# Changes to an antibody Fv against a DUF479 protein

The target was a DUF479 domain-containing protein from Flavobacteriales.

Target sequence: MNYLAHLFLSDRDSDLRLGNFIGDHVKGNPFKVYTVPIANGVIFHRWIDSYADSAPEVRAARAEIRPVLGRFSGVGVDLLYDHFLAKNFAQLHPNVSLRAFVDEVQGDLQARVGEMPASSQRFFNAMVIRDWLLDYGTREGMLGVCCAMDSRLLIRLQVTSPLCRLFEAADAAGFQSLEMAFVSFWERIQNDARAFVQLERLITG

Starting Fv, numbered sequentially along each chain: VH: EVQLVESGGGLVQPGGSLRLSCAASGFTFSHSSMSWVRQAPGKGLEWVSVINNLGATFYADSVKGRFTISRHNSKNTLYLQMNSLRAEDTAVYYCARERSHDQVWGQGTTVTVSS VL: DIVMTQSPSFLSASVGDRVTITCRASQGSEFDVAWYQQKPGKAPKLLIYATRVRPSGVPSRFSGSGSGTEFTLTISSLQPEDFATYYCQQDDEPPPWTFGQGTKLEIK

The two are predicted to dock like this:
């Protein structure tokens, strides 16, 4: 799962949202560095990724796009699922538009940018300036994100990746079938995520 | 159609002040990051400043402390307040809408700083 | 600040030629490079972003590449409308987003 999905599942809890947003950049035990509410957000981030990795829909999607994306099929499904979430946002979050959700979340995180690791601050500033979360909702926008990731992987790690072929892969696998599987997965993870967060608060509260 | 129109350029003496405006149309201004880029006569492009849609601002070292970028979202207008102007600030000033794949530039407005 | 040094500063070429413009960064490659075309009296036009990605509507003869601190713009077969000045720009976070000095491409 990528940033839009993680932020959606954090609901309106500012500490959970912050911890979830920085999760990729926090190694080891987050309770050593962060307050309990923020550290719980980091743990939630890790739970979401583990949940998605073991999900039947995600495993099937990875297998179906693997002929085109190869070893990058995991990253590909993460991007594709954020695309489906943004594209279908009105149906999946009937009270709030994608634009309004993104503005509210980024405004909250902007007020707290100083609490982030330096790498998270750099990513957040770029995400806001370039409007990346809104780009997820269209093929052209997500294609731009994917091609930019290919470029960064090549430049920084000298790794050639085919992420720019994301929609070629999805269309060959059956775009609508992948989207329907995402919707089923998304309904289930929302319920299980609420249950996880409630339990986490009771244990640490 | 997305359009950006700069105005407010002119002749000003060193040490003076000037306020540039950039009128935006054809898109939702409040959702966009906006920047200023300048070009001195016969010279290359120089990045000046950016403001994101949340109001965070960034400046080139050459203008920091003298220039202020701001926005008025209900008027669809970007501003550049330029104080303590110097001869080297003489340039055409462009405003731009910042997006990775869909960047739009204005036509520019000319600022001349001369005695 | 990251200094972007373009070479050559001036290039004379004929229609149909393959041309390459180089931009070198003073520091590491934790950023991407954009390329712009500017004709006299006009605003710059984006040709390449994210080092090698071509926006919609830009002809396929334009390509970008880069590795380490070296970045290139290539025009595979020069057309009459391609005679212009070209700029690279780094997009490091946080800003500033510095430009190269420019390369003027003229008819031979």
């Amino acid at each position: 799962m990528n940033y839009l999905a993680h932020l959606f599942l954090s609901d309106r809890d500012s500490d959970l949202r912050l911890g979830n947003f920085i999760g990729d950049h926090v190694k080891g035990n987050p309770f050593k560095v962060y307050t309990v509410p923020i550290a719980n957000g980091v743990i939630f981030h890790r739970w979401i990724d583990s949940y998605a990795d073991s999900a039947p829909e995600v495993r099937a999607a990875r297998a179906e796009i693997r002929p085109v994306l190869g070893r990058f099929s995991g990253v590909g499904v993460d991007l594709l699922y954020d695309h489906f979430l943004a594209k279908n946002f009105a149906q999946l979050h009937p009270n709030v538009s994608l634009r309004a959700f993104v503005d509210e979340v980024q405004g909250d995180l902007q007020a707290r940018v100083g609490e982030m690791p330096a790498s998270s601050q750099r990513f957040f500033n770029a995400m806001v300036i370039r409007d990346w979360l809104l780009d997820y909702g269209t093929r052209e926008g997500m294609l731009g994100v994917c091609c930019a990731m290919d470029s960064r992987l090549l430049i920084r790690l000298q790794v050639t990746s085919p992420l720019c072929r994301l929609f070629e892969a999805a269309d060959a696998a059956g775009f609508q079938s992948l989207e329907m599987a995402f919707v089923s997965f998304w309904e289930r993870i929302q319920n299980d995520a609420r249950a996880f967060v409630q339990l986490e608060r009771l244990i640490t509260g | 159609e997305v359009q950006l129109v700069e105005s407010g350029g002119g002749l000003v003496q060193p040490g003076g002040s000037l306020r540039l405006s950039c009128a935006a149309s054809g898109f939702t201004f409040s959702h966009s990051s906006m920047s200023w880029v300048r070009q001195a006569p016969g010279k290359g492009l120089e990045w000046v400043s950016v403001i994101n849609n949340l109001g965070a601002t960034f400046y080139a070292d050459s203008v920091k402390g003298r220039f202020t970028i701001s926005r008025h979202n209900s008027k669809n207008t970007l501003y550049l307040q330029m104080n303590s102007l110097r001869a080297e600030d003489t340039a055409v000033y462009y405003c731009a809408r910042e997006r990775s794949h869909d960047q739009v530039w204005g036509q520019g407005t000319t600022v001349t700083v001369s005695s | 600040d990251i200094v972007m040094t373009q070479s050559p500063s001036f290039l004379s070429a004929s229609v149909g030629d393959r041309v390459t413009i180089t931009c070198r960064a003073s520091q590491g490659s934790e950023f991407d490079v954009a390329w712009y075309q500017q004709k006299p009296g006009k605003a710059p036009k984006l040709l390449i972003y994210a080092t090698r990605v071509r926006p919609s509507g830009v002809p396929s003869r334009f390509s970008g590449s880069g590795s380490g601190t070296e970045f290139t713009l290539t025009i595979s077969s020069l057309q009459p409308e391609d005679f212009a000045t070209y700029y690279c720009q780094q997009d490091d976070e946080p800003p500033p987003w510095t430009f190269g000095q420019g390369t003027k491409l003229e008819i031979k």

All structures and binding effects described here were predicted by computation, and none was measured at the bench.

1. The first mutant combined heavy H31R with light E93Y. In the starting design, heavy H31 in CDR-H1 rested against target R99, and light E93 in CDR-L3 against target A126. This variant was predicted to be a much weaker binder, and the starting design remained the current lead. The complex could not be modelled reliably. An arginine beside target R99 may have been repelled, or the tyrosine may have been too bulky, but the two effects could not be separated.

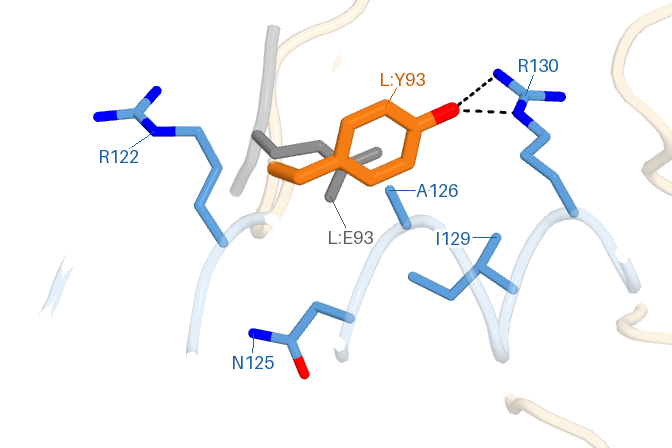
Light E93Y near target R122, A126 and R130, with the old side chain gray, the new one orange and target residues blue. Here and below, any dashes link polar atoms that lie close in one sampled model; the description keeps to bonds found in a majority of the models.

2. Light P94S replaced a CDR-L3 proline that had no consistent contact with the target. In silico, the change raised affinity, and the mutant became the current lead. The serine only grazed target R122, but heavy V50 now met target I129 and heavy F58 reached target N125, while light T51 and E93 lost their contacts with target I155 and A126. Removing the proline may have let the loop relax and the Fv settle differently.

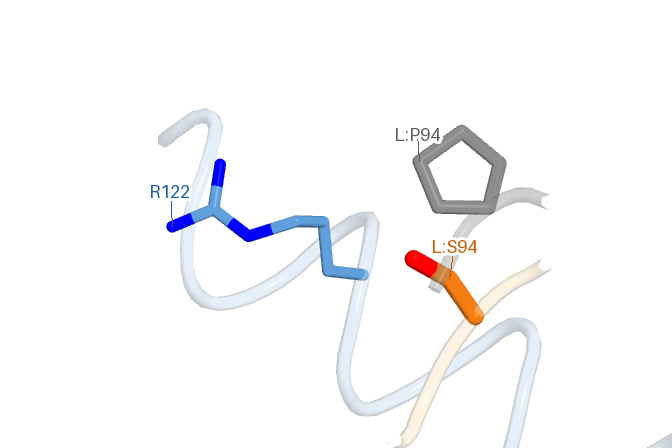
Light P94S beside target R122.

3. Heavy N52D changed a CDR-H2 asparagine that hydrogen-bonded to target Q110 and lay against target V128 and I129. The change weakened predicted binding and was dropped. The aspartate kept the hydrophobic contacts but lost the hydrogen bond, and the salt bridge from heavy E98 to target R130 also went, although the light chain gained some contacts. A charge probably sat less comfortably than a neutral amide against these nonpolar side chains.

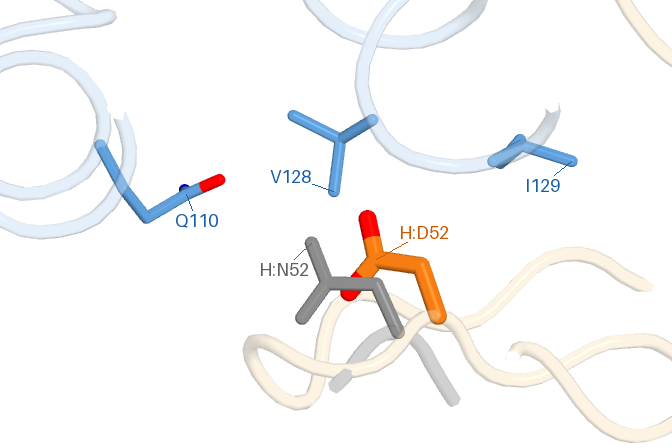
Heavy N52D with target Q110, V128 and I129.

4. Next door, heavy N53V replaced the asparagine that hydrogen-bonded to target D103. The variant was modelled as a far weaker binder than the current lead. Valine made only glancing contact with target V128. Its side chain cannot donate a hydrogen bond, so the likely cost was leaving the D103 carboxylate without its partner.

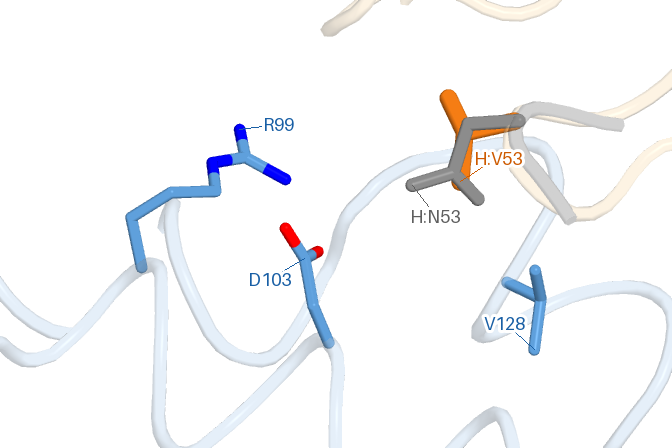
Heavy N53V with target R99, D103 and V128.

5. Heavy F58S changed the CDR-H2 phenylalanine whose ring lay across target N125 and I129. Computed affinity fell sharply, and the change was not kept. No trustworthy binding arrangement emerged, so the serine's contacts were unknown. Such a small polar residue presumably could not replace the ring's cover over I129, which several binder side chains surrounded.

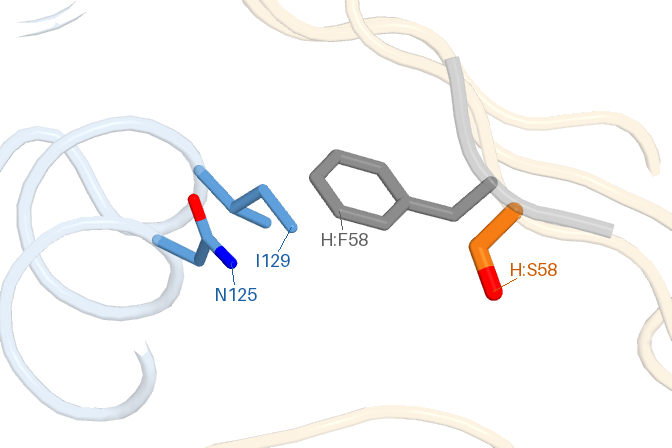
Heavy F58S with target N125 and I129.

6. Heavy N53T returned to the asparagine that bonded to target D103, this time with a hydroxyl side chain. It greatly weakened predicted binding, leaving the current lead in place. Like valine, threonine merely brushed target V128 and made no bond to D103, and neighbouring heavy N52 lost its hold on target Q110 and I129. Polarity alone was apparently insufficient, and a short, branched side chain may not have put a donor within reach.

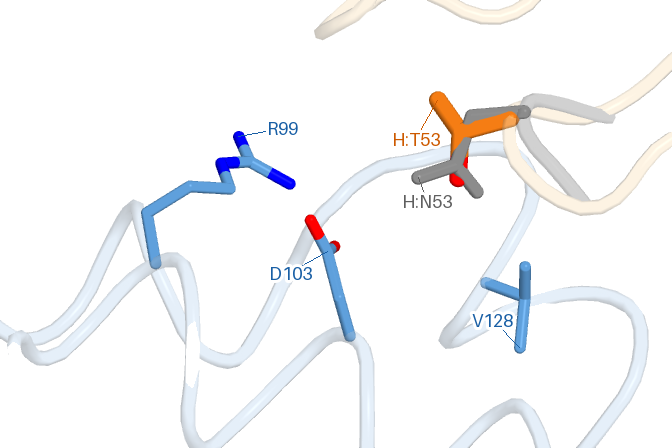
Heavy N53T with target R99, D103 and V128.

7. Light S94R put a long basic side chain where the serine had skimmed target R122. This variant was a weaker predicted binder than the current lead, so the serine stayed. The arginine made fuller contact with R122 but brought like charges together, and heavy N52 lost contact with target I129. Repulsion probably outweighed the added packing.

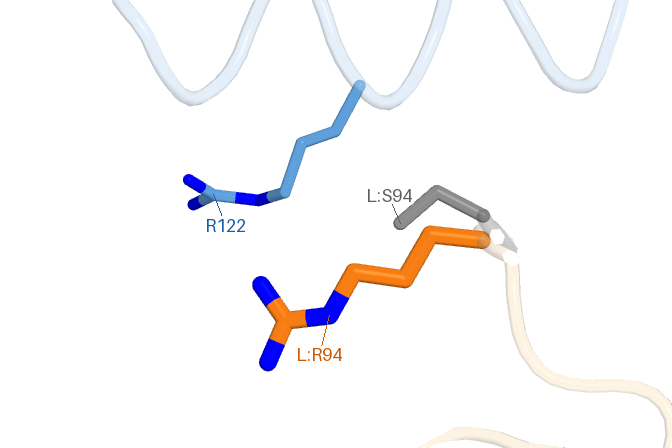
Light S94R beside target R122.

8. Heavy N52R revisited the asparagine that bonded to target Q110 and touched target V128 and I129. In silico, it lowered affinity severely and was discarded. The model gave no dependable placement for the Fv. Taken with the aspartate, this suggested a site suited to a compact, neutral residue, with arginine's bulk perhaps adding to the penalty for charge.

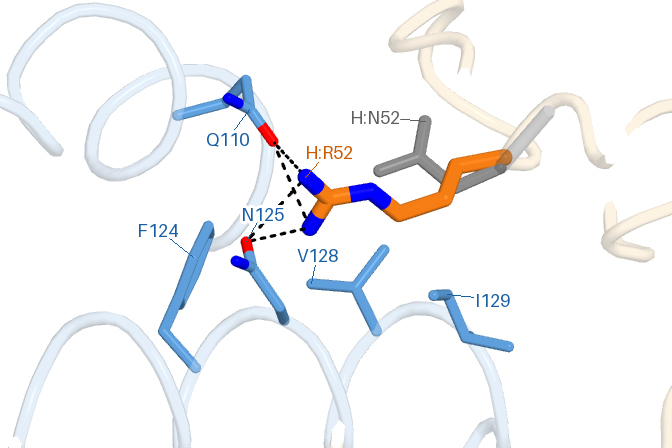
Heavy N52R with target Q110, N125, V128 and I129.

9. Light F31W enlarged a CDR-L1 aromatic residue that had only marginal contact with target I155. The change greatly strengthened predicted binding, and this mutant became the current lead. The tryptophan lay against target R152, and heavy S100 gained a hydrogen bond to target D135, while light E30 lost its salt bridge to target R156. An indole offers a broad surface for an arginine to rest on, which may account for part of the gain.

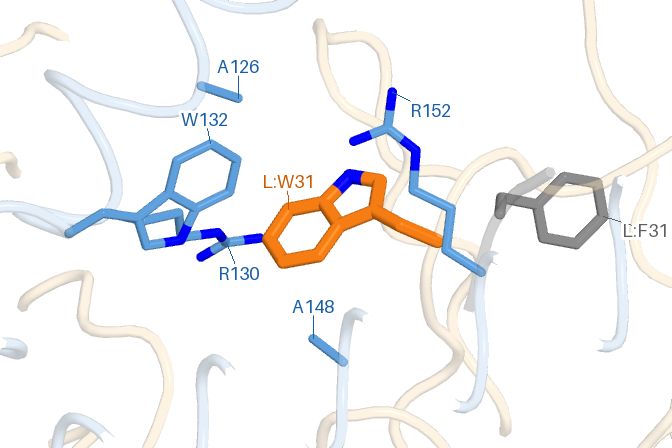
Light F31W with target W132, A148 and R152, the old binder superimposed on the new pose.

10. Heavy R99Y replaced the CDR-H3 arginine that formed a salt bridge with target D135. The variant was expected to bind more weakly than the current lead and was set aside. Tyrosine rested against target D131 instead. Contact with a neutral ring was probably a poor exchange for a charge pair on this acidic patch.

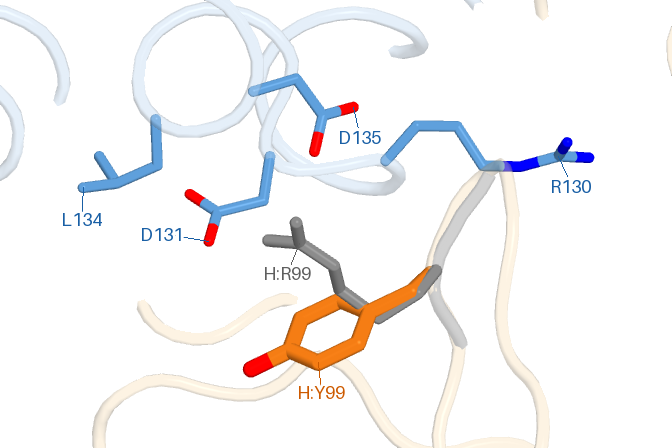
Heavy R99Y with target D131 and D135.

11. Light E30D shortened a CDR-L1 acid that was now only just in touch with target R156. Computed affinity was essentially unaltered, and the glutamate was retained. The aspartate lay against R156 and formed a salt bridge with it, but heavy S100 lost its bond to target D135. These may have offset each other, or an exposed charge pair may simply have been worth little here.

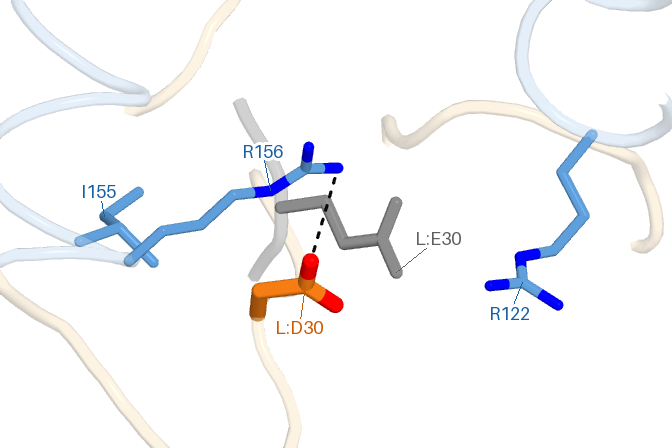
Light E30D with target R122, I155 and R156.

12. Heavy H31D and light E93L were made together. In the current lead, heavy H31 touched target R99, and light E93 formed a salt bridge with target R152. The pair strengthened predicted binding, and both changes were carried forward. The aspartate added a salt bridge to target R99, despite lying near the like charge of target D103, and the leucine sat against target A126. Heavy L54 shifted its packing from target Q110 and V128 toward D103. An acid facing arginine and a leucine facing alanine were both plausible gains, and the charge argument fitted the first mutant too, but neither change was tested alone.

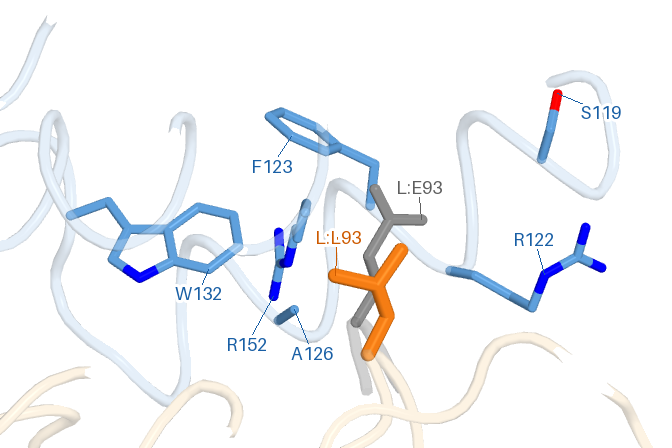
Light E93L with target F123, A126 and R152.

13. Light E30D was tried again on this new background, where the glutamate lay against target R156. The variant was about the same as the current lead in predicted binding and was not adopted. The aspartate kept the contact and hydrogen-bonded to R156 through its backbone. The length of this acid seemed to matter little in either setting.

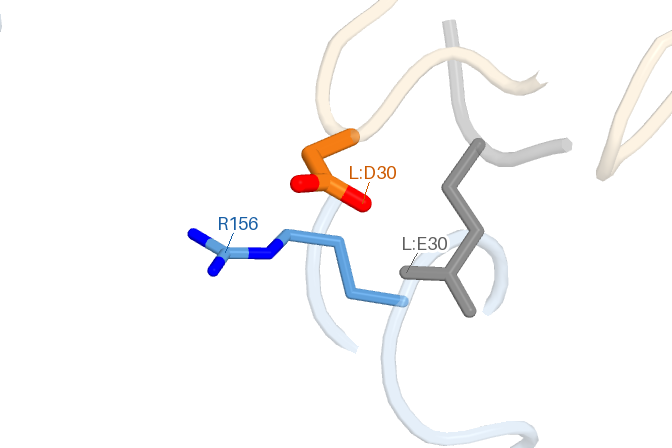
Light E30D beside target R156.

14. Heavy F58Q put a glutamine in place of the ring covering target N125 and I129. In silico, affinity dropped, so the phenylalanine stayed. Glutamine made only faint contact with either residue. Together with the serine mutant, this suggested that the site needed a broad nonpolar face, which neither polar replacement supplied.

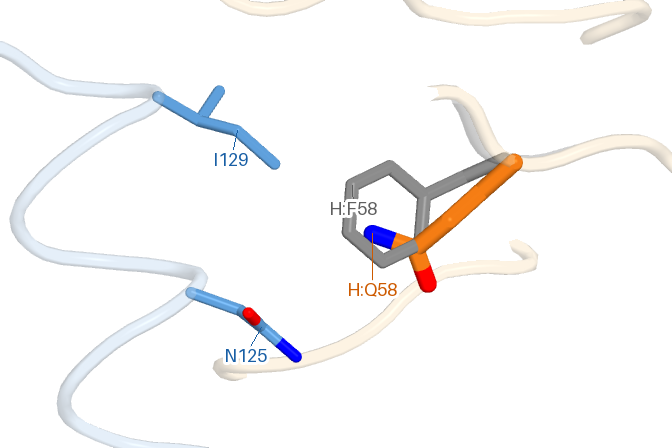
Heavy F58Q with target N125 and I129.

15. Light R52E reversed the charge of a CDR-L2 arginine that lay along target S151 and L154. The change weakened predicted binding a great deal and was rejected. The glutamate held no stable contact with the target. Arginine's long side chain had probably provided useful packing, and nearby target D150 may also have disfavored an acid.

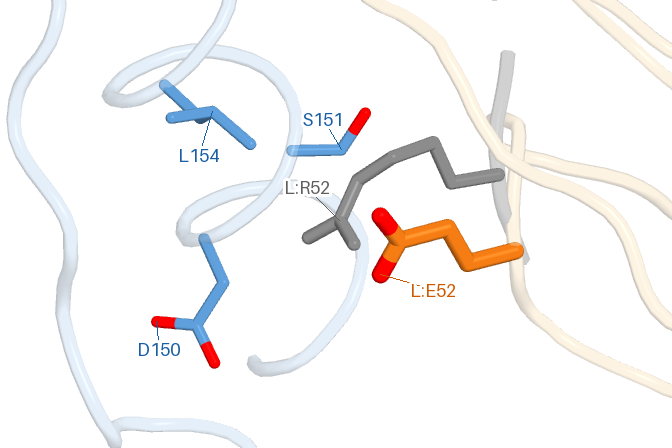
Light R52E with target D150, S151 and L154.

16. Heavy N53K was paired with light R52E, changing both the asparagine bonded to target D103 and the arginine against target S151 and L154. This variant was a far weaker predicted binder than the current lead and was not kept. The lysine formed salt bridges with target D103 and D131, bonded to target Q106 and touched target V128, though it came close to the like charge of target R99. The glutamate again found no lasting partner. Since light R52E had been very costly alone, it could explain the loss, and the lysine's own effect remained unknown.

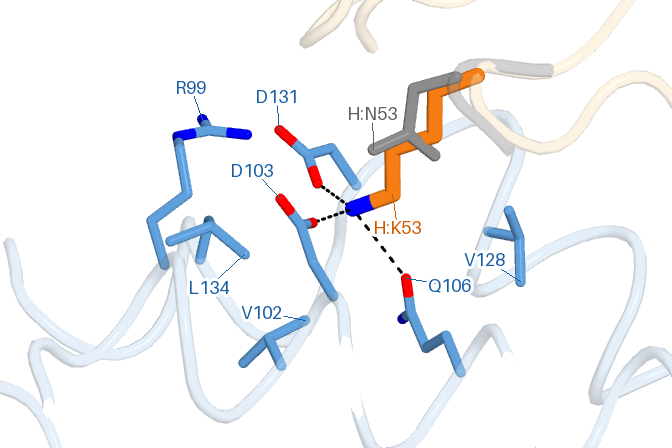
Heavy N53K with target R99, D103, Q106, V128 and D131.

The best design overall was mutant 12, carrying heavy H31D and light F31W/E93L/P94S. It was predicted to bind far better than the starting Fv, and its interface was modelled with confidence.

Final Fv: VH: EVQLVESGGGLVQPGGSLRLSCAASGFTFSDSSMSWVRQAPGKGLEWVSVINNLGATFYADSVKGRFTISRHNSKNTLYLQMNSLRAEDTAVYYCARERSHDQVWGQGTTVTVSS VL: DIVMTQSPSFLSASVGDRVTITCRASQGSEWDVAWYQQKPGKAPKLLIYATRVRPSGVPSRFSGSGSGTEFTLTISSLQPEDFATYYCQQDDLSPPWTFGQGTKLEIK

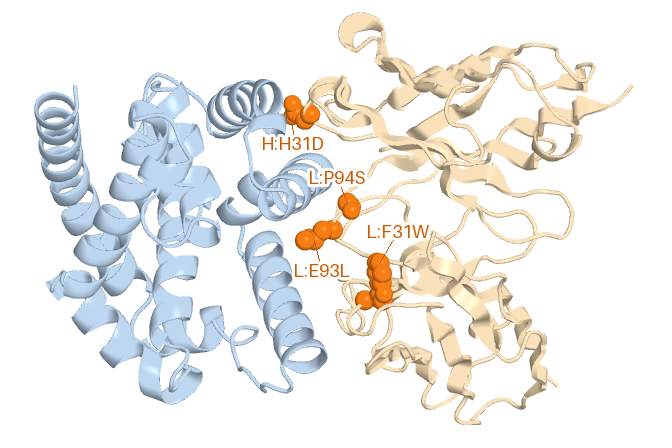
The final complex, with the target pale blue, the binder pale orange and side chains that differ from the start as orange spheres.

The predictions favored a binder that enclosed target I129 with heavy S33, V50, N52 and F58 and light W97. Within that cluster, heavy 58 did best with an aromatic ring and heavy 52 with a small neutral amide. Heavy N53 supplied an apparently important hydrogen bond to target D103, and light R52 a long side chain along target S151 and L154. Around these, complementary charges were retained: heavy R99 against target D135, heavy E98 and light D91 against target R130, and light D32 against target R152 and R156. Of these, only heavy R99 was tested.

The largest predicted gain came from tryptophan at light 31, although it made no steady target contact in the final model and may have acted indirectly. Serine was favored at light 94, and aspartate at heavy 31 together with leucine at light 93, while either acid served at light 30. The predictions argued against arginine facing target R122 and possibly target R99, a charge at heavy 52, short branched residues at heavy 53, polar replacements at heavy 58, and an acid at light 52.